A nanobody against an anti-sigma factor antagonist

A phenylalanine on one of the target's strands lay at the heart of this site, with several nanobody side chains gathered around its ring. The target was an anti-sigma factor antagonist from Nonomuraea. All structures were predicted, and every verdict on binding was computed from them rather than measured.

Target: MTERLEVADFVIDFRIVVVSAGGVLDLETSPILQSRLVQALALHHPPHLVIDLSGVTYADSFGLTVLLATDRHVRSAGGRLLVCATGLVMRKTLAERGLDRVLDVRPTLAEAVRALHPPRPAWGDPPE

Starting nanobody: QVQLVESGGGLVQAGGSLRLSCAASGYTGSIFAMGWFRQAPGKEREGVAAMFFISGDTLYADSVKGRFTISRDKGKNTVYLQMDSLKPEDTATYYCAASFFTTGYGTTQQWGQGTQVTVSS

In silico complex, binder last:
Amino acid sequence: MTERLEVADFVIDFRIVVVSAGGVLDLETSPILQSRLVQALALHHPPHLVIDLSGVTYADSFGLTVLLATDRHVRSAGGRLLVCATGLVMRKTLAERGLDRVLDVRPTLAEAVRALHPPRPAWGDPPE
Amino acid sequence: QVQLVESGGGLVQAGGSLRLSCAASGYTGSIFAMGWFRQAPGKEREGVAAMFFISGDTLYADSVKGRFTISRDKGKNTVYLQMDSLKPEDTATYYCAASFFTTGYGTTQQWGQGTQVTVSS
């Protein structure tokens, strides 16, 4: 069993889920992250999700495909996805692949969560 | 195997203070986050405060901002919730939660058993 990617998830206030990954994100490891993201998407409707890549030291195009697939699912479910990349290397990697033009990338976890924190979309319930 | 042990709950008059603590043990890997949630009778569990261990970032529910403070001991896997200016509306069972980095496929958030906080008017 390859231990090249580790993942954590945490549910926070207003039904926001944070999924954080560290290590190598490639074709071999991407199923680990994909499984955790599928579980995170199922927790709340609409899904509000932060993917934290700050601990990812290497990513290739196969690994990064998981992000695009997740974004499509979140958008189709009426939710929002933000990506946190605190290091310049990961932000440059995302930019080189054009992903920063498709995904909402923030430099810190707190900024990403705050961007999701304003009033939740109402699905049948009135706003307060 | 993983244990989150809360302490510090009790009965307090409105305007008073309490300090909750939560110690994590029996886990493998690194802690990603620890936080506090609460549930009053007949209500859904809600987040109160959280700390992300790598970044040091903290988050608070709007209802407790300015009154509650989450902190941790340096070098320990213990977090605290200082609760000041308590109101009867803060009455709830308070739960510690923590999540950990793992290489498995399952979710990583774990829960403590809870500690009761009762604020009398």
């Amino acid at each position: 069993m390859t231990e090249r990617l580790e993942v954590a998830d945490f549910v926070i206030d207003f039904r926001i889920v944070v999924v954080s990954a560290g290590g190598v994100l490639d074709l071999e490891t991407s199923p680990i992250l994909q499984s955790r993201l599928v579980q995170a998407l199922a927790l709340h409707h609409p899904p509000h999700l932060v993917i934290d890549l700050s601990g990812v030291t290497y990513a290739d195009s196969f690994g990064l495909t998981v992000l695009l697939a997740t974004d499509r699912h979140v958008r189709s479910a009426g939710g929002r996805l933000l990506v946190c990349a605190t290091g310049l290397v990961m932000r440059k990697t995302l930019a080189e692949r054009g992903l920063d033009r498709v995904l909402d990338v923030r430099p810190t976890l707190a900024e990403a969560v705050r961007a999701l924190h304003p009033p939740r979309p109402a699905w049948g319930d009135p706003p307060e | 195997q993983v244990q989150l042990v809360e302490s510090g709950g009790g009965l307090v008059q409105a305007g008073g203070s309490l300090r909750l603590s939560c110690a994590a043990s029996g886990y493998t890997g690194s802690i990603f986050a620890m936080g506090w949630f609460r549930q009053a009778p007949g209500k859904e569990r809600e987040g109160v405060a959280a700390m992300f261990f790598i970044s040091g970032d903290t988050l608070y529910a709007d209802s407790v901002k300015g009154r509650f403070t989450i902190s941790r001991d340096k070098g320990k896997n213990t977090v605290y919730l200082q609760m000041d200016s308590l109101k009867p509306e803060d009455t709830a069972t308070y739960y510690c939660a923590a999540s950990f980095f793992t290489t498995g496929y399952g979710t990583t958030q774990q829960w403590g058993q809870g500690t009761q906080v009762t604020v009398s008017s």

Numbering ran sequentially along each chain, with no antibody scheme. The binder's CDR3 followed the strand carrying that phenylalanine, target F10, while CDR2 reached the helix bearing target L109 and V113. Each variant was compared with its parent, the best design up to that point.

The binder was first changed by T to S at position 103, in CDR3. What followed was a predicted gain in binding. Threonine had touched target E3 and E6, and serine kept only E3, while binder Y105 picked up target P31. These contacts did not explain the gain, but the serine was carried forward.

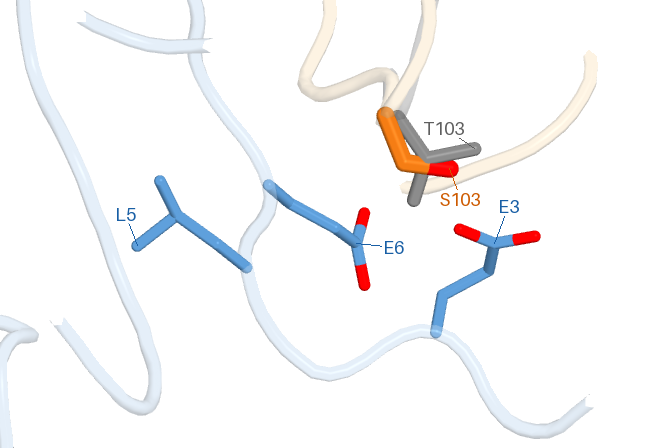
T to S at binder position 103 near target E3, L5 and E6, with the old side chain gray, the new one orange and target residues blue. Each close-up shows one of several predicted models, with close polar atoms joined by dashes; the description keeps to bonds found in a majority of the models.

Next, G to P at position 106 was examined, and modelled binding was diminished. Glycine's backbone hydrogen bond to target R36 gave way to proline resting against R36 and Q39. Binder Y105 also lost target P31 and I32, so the rigid ring may have distorted CDR3.

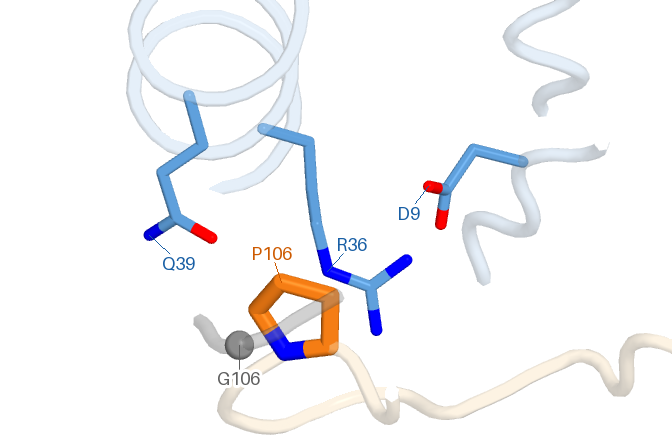
G to P at position 106, with target D9, R36 and Q39.

Relative to the parent, F to W at position 52 made a far poorer predicted binder. The CDR2 phenylalanine had lain against target I12 and L109, and the variant could not be placed reliably. The larger indole may not have fitted that hydrophobic patch.

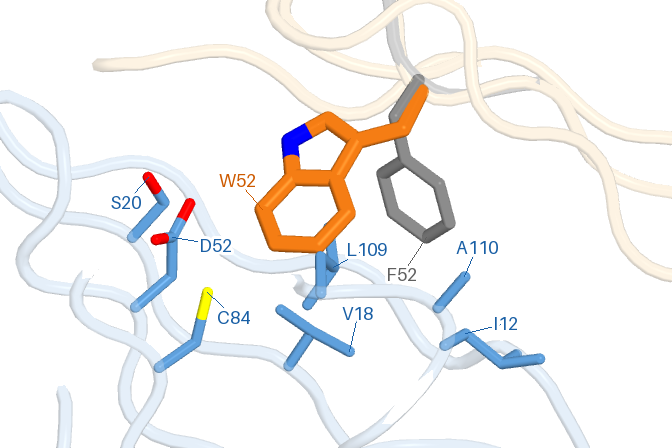
F to W at position 52, laid onto the parent's pose, with target I12, V18, D52 and L109.

For L to G at position 59 with A to V at position 97, the computed change in binding was a large decrease. Leucine had covered target A110 and V113, and alanine had touched F10. No dependable pose emerged. Either stripping the helix contact or crowding the ring could have been responsible.

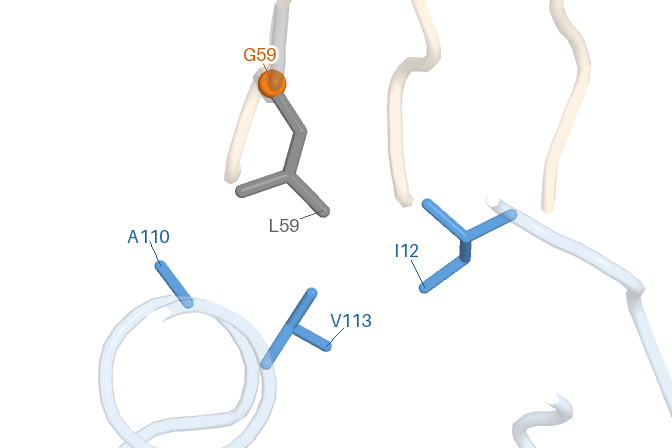
L to G at position 59, laid onto the parent's pose, with target I12, A110 and V113.

With S to M at position 99 and T to K at position 107, binding was expected to be severely compromised. Serine had hydrogen-bonded to the backbone of target D9 beside F10, and threonine had touched D9 and Q39. Both replacements were longer, and methionine lacked the hydroxyl, but with no trustworthy pose the blame could not be divided.

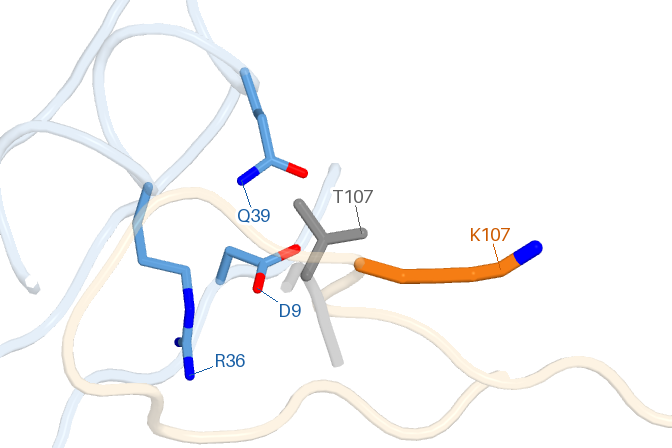
T to K at position 107, laid onto the parent's pose, with target D9, R36 and Q39.

The binder was then changed by S to T at position 103 and G to A at position 104, and a large predicted impairment followed. Both positions kept their contacts, with target E3 and R36 respectively, but binder T102 lost its hydrogen bond to R36. Beyond undoing the earlier edit, the pair may have strained the loop by removing a flexible glycine.

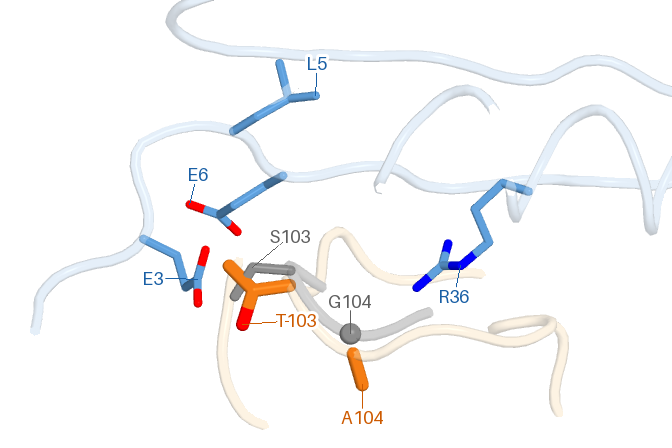
S to T at position 103 and G to A at position 104, with target E3, L5, E6 and R36.

When A to V at position 98 and F to T at position 100 were examined, computed binding was enhanced. Before and after, position 98 only grazed target F10, and position 100 only grazed V7 and A8. Binder T108 gained a hydrogen bond to the backbone of target D9, so the pair may have acted through the shape of CDR3. Both edits were kept.

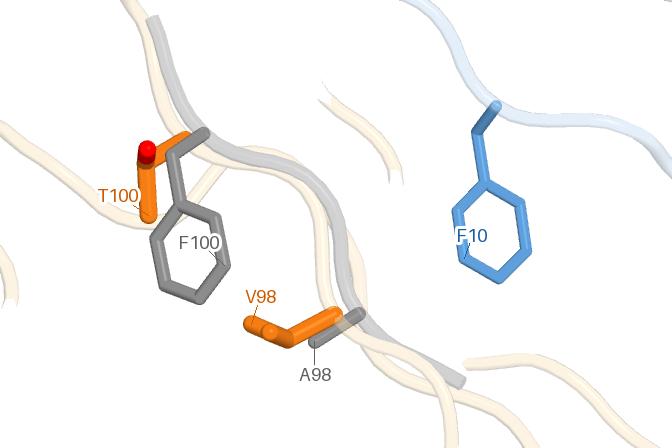
A to V at position 98 and F to T at position 100, with target F10.

Against this new parent, G to M at position 35 gave a much poorer predicted binder. The CDR1 glycine had scarcely reached target F10, whereas methionine pressed on F10 and I12. However, binder F37 lost target F10 and V11, and binder F52 lost I12. The new side chain seemed to displace its neighbours.

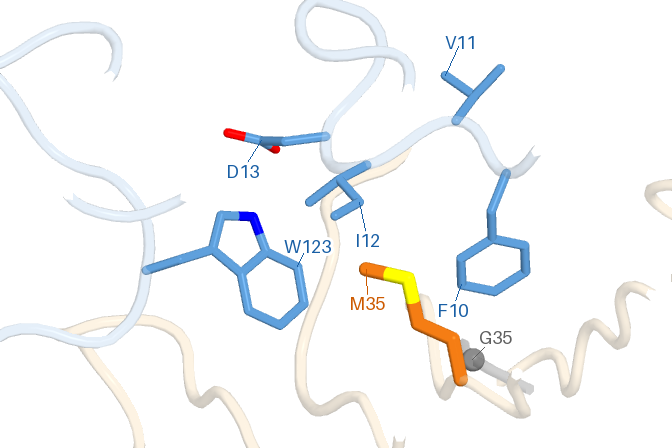
G to M at position 35, with target F10, V11 and I12.

For D to S at position 57 with L to I at position 59, modelled binding fell sharply. Serine traded target A110 for L109 and a hydrogen bond to D52. Isoleucine kept I12 but exchanged V113 and W123 for L109 and A110. The whole pose shifted, taking binder F32 off target F10, V18 and S20, which probably outweighed the new contacts.

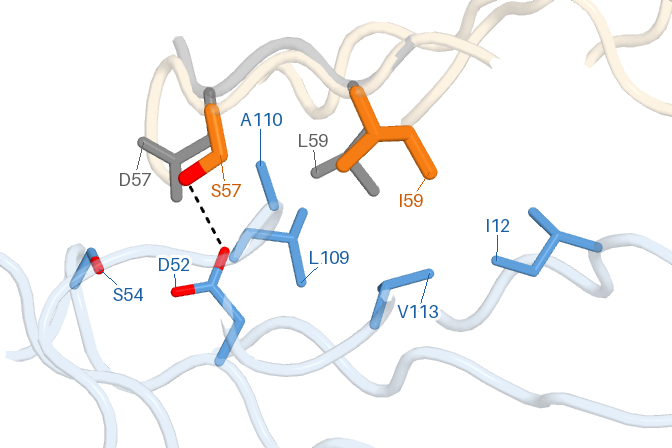
D to S at position 57 and L to I at position 59, with the old binder laid onto the new pose beside target I12, D52, L109 and V113.

With G to S at position 106, binding was expected to be essentially untouched. Serine preserved the backbone hydrogen bond to target R36, suggesting that the earlier trouble lay with proline in particular. The parent kept its glycine.

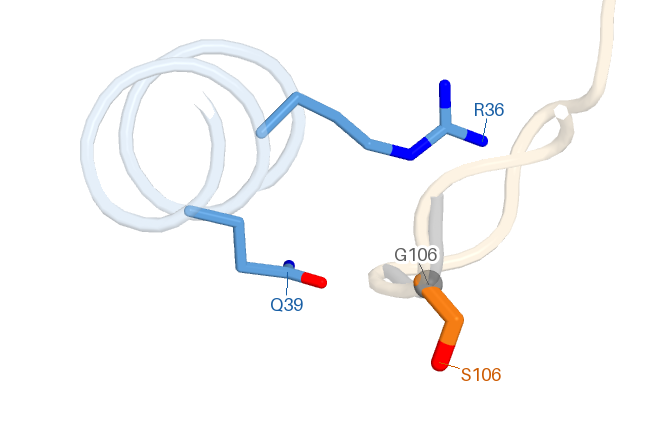
G to S at position 106, with target R36 and Q39.

The binder was changed by F to N at position 32, in CDR1, and predicted binding rose. Phenylalanine had spread across target A8, F10, V18, S20 and L109. Asparagine kept A8 and hydrogen-bonded to S20, while binder A50 reached target F10 and binder I54 reached target S54 and G55. A smaller, polar partner for the S20 hydroxyl may have let CDR2 settle differently. This variant became the parent.

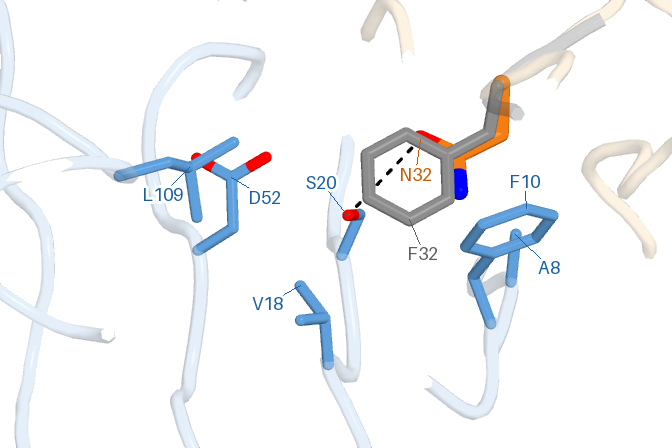
F to N at position 32, with target A8, F10, V18, S20 and L109.

Then G to N at position 35 was examined, and computed binding was greatly diminished. Asparagine met target F10 more closely than glycine had, but binder F37 and A97 both lost the ring. Since polar and nonpolar replacements had fared alike, the ring probably needed the space that glycine left.

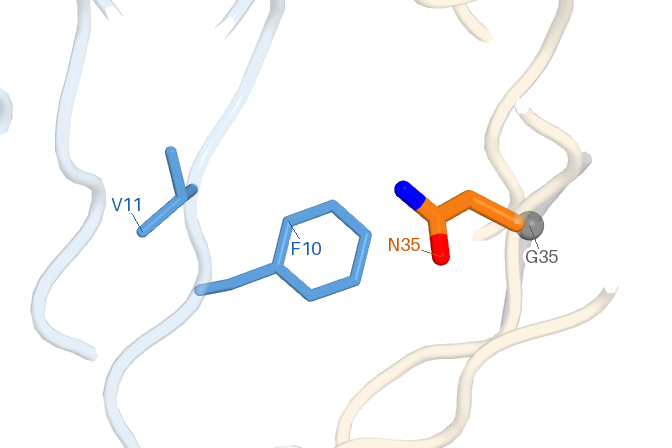
G to N at position 35, with target F10 and V11.

Relative to the parent, Q to M at position 109 made a roughly equivalent predicted binder. Methionine retained the CDR3 glutamine's contacts with target F10 and V11 but not its hydrogen bond to the V11 backbone. That bond appeared dispensable, although the edit was not adopted.

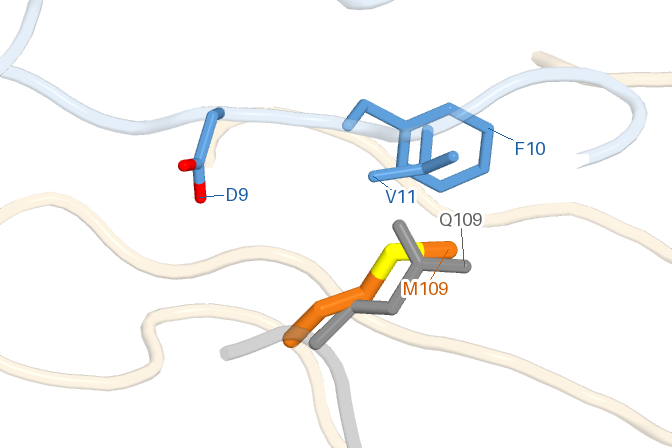
Q to M at position 109, with target D9, F10 and V11.

For S to Y at position 103, the computed change in binding was negligible. Tyrosine added target L5 and E6 to serine's contact with E3. There was evidently room for a ring, but the extra contact earned nothing, and serine stayed.

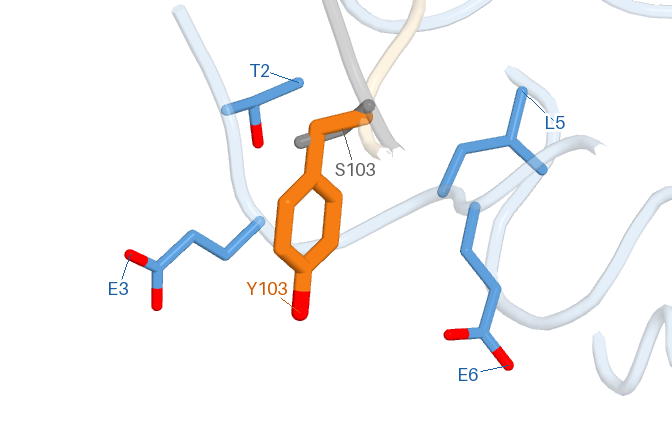
S to Y at position 103, with target E3, L5 and E6.

With F to N at position 52 and T to S at position 107, binding was expected to be badly compromised. In this parent, phenylalanine bridged target F10, V18 and L109, while threonine merely brushed D9. The variant found no convincing pose. Losing the aromatic ring was the likelier cause, though the edits were not separated.

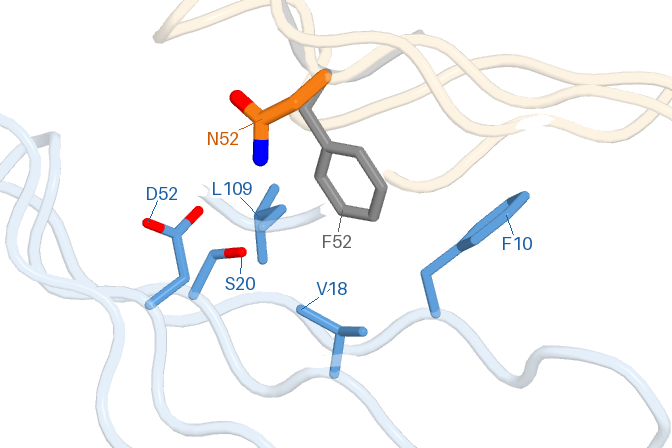
F to N at position 52, laid onto the parent's pose, with target F10, V18 and L109.

The binder was changed by S to Y at position 99, and a steep predicted loss followed. Serine had tucked against target F10 while bonding to the D9 backbone, and with tyrosine the placement became uncertain. Like the earlier methionine variant, this suggested little room for bulk against the strand.

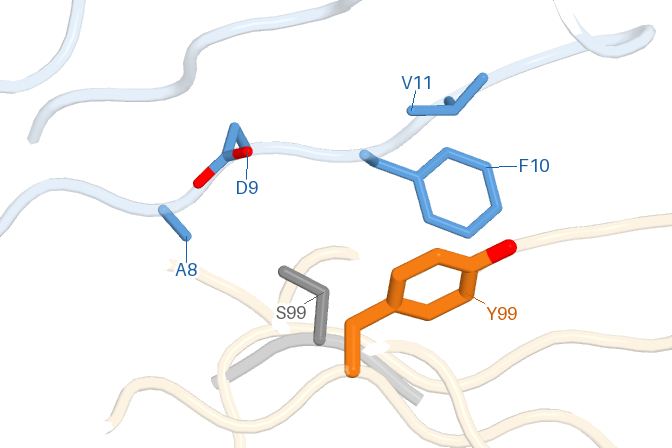
S to Y at position 99, laid onto the parent's pose, with target A8, D9, F10 and V11.

When A to I at position 33 and L to Y at position 59 were examined, modelled binding was diminished. Isoleucine added target V18 to alanine's contact with F10, but binder F52 lost both. Tyrosine kept target I12 and V113 while giving up leucine's L109, A110 and W123. Either enlargement could have disturbed the fit.

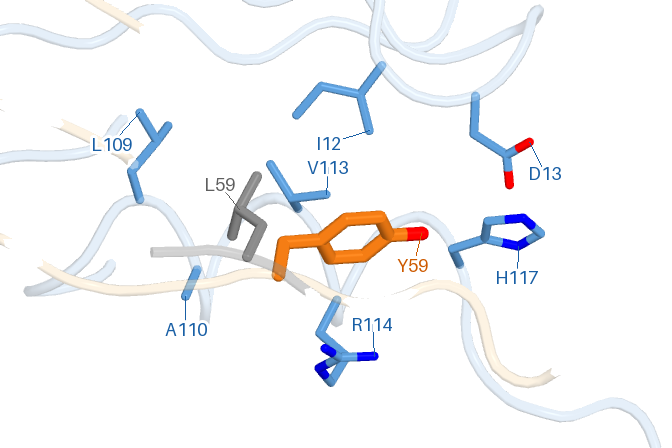
L to Y at position 59, with target I12, L109, A110 and V113.

On its own, L to I at position 59 made a predicted binder about equal to the parent, and was not kept. Isoleucine held target L109 and V113 but released I12, A110 and W123. This cast suspicion for the earlier shifted pose on the edit at position 57, or on the pairing, although the parent had changed since then.

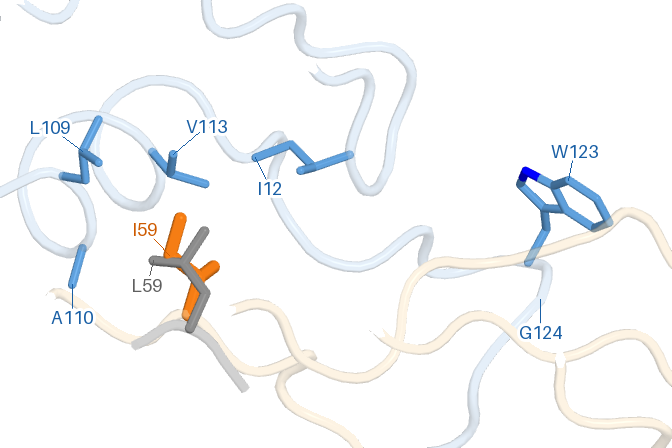
L to I at position 59, with target I12, L109, A110, V113 and W123.

The best design overall carried F to N at position 32, A to V at position 98, F to T at position 100 and T to S at position 103. It was predicted to bind far better than the start, with a confidently modelled interface.

Final nanobody: QVQLVESGGGLVQAGGSLRLSCAASGYTGSINAMGWFRQAPGKEREGVAAMFFISGDTLYADSVKGRFTISRDKGKNTVYLQMDSLKPEDTATYYCAVSTFTSGYGTTQQWGQGTQVTVSS

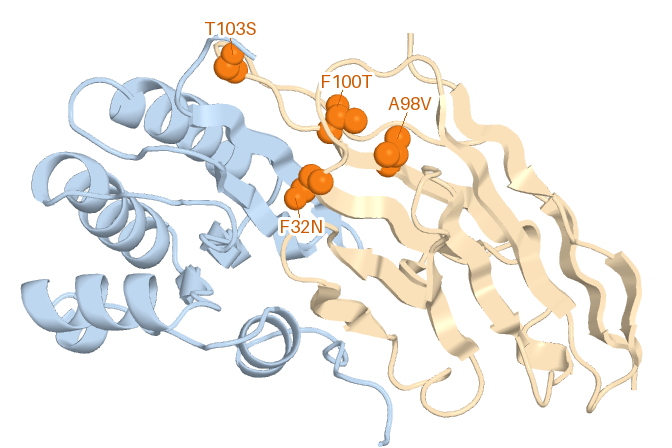
The final complex, with the target pale blue, the binder pale orange and side chains that differ from the start as orange spheres.

The predictions favored giving target F10 room, with glycine at binder position 35, serine at 99 bonding to the target backbone, and A33, F37, A50 and A97 around the ring. For the hydrophobic patch toward target L109 and V113, they favored phenylalanine at binder position 52 and leucine or isoleucine at 59, with aspartate retained at 57. Asparagine at 32 suited target S20. In CDR3, binder F101 and T102 lay along the strand, valine at 98 and threonine at 100 helped as a pair, and 103 took serine or tyrosine. The predictions argued against proline at 106, tryptophan at 52 and, most consistently, extra bulk around target F10.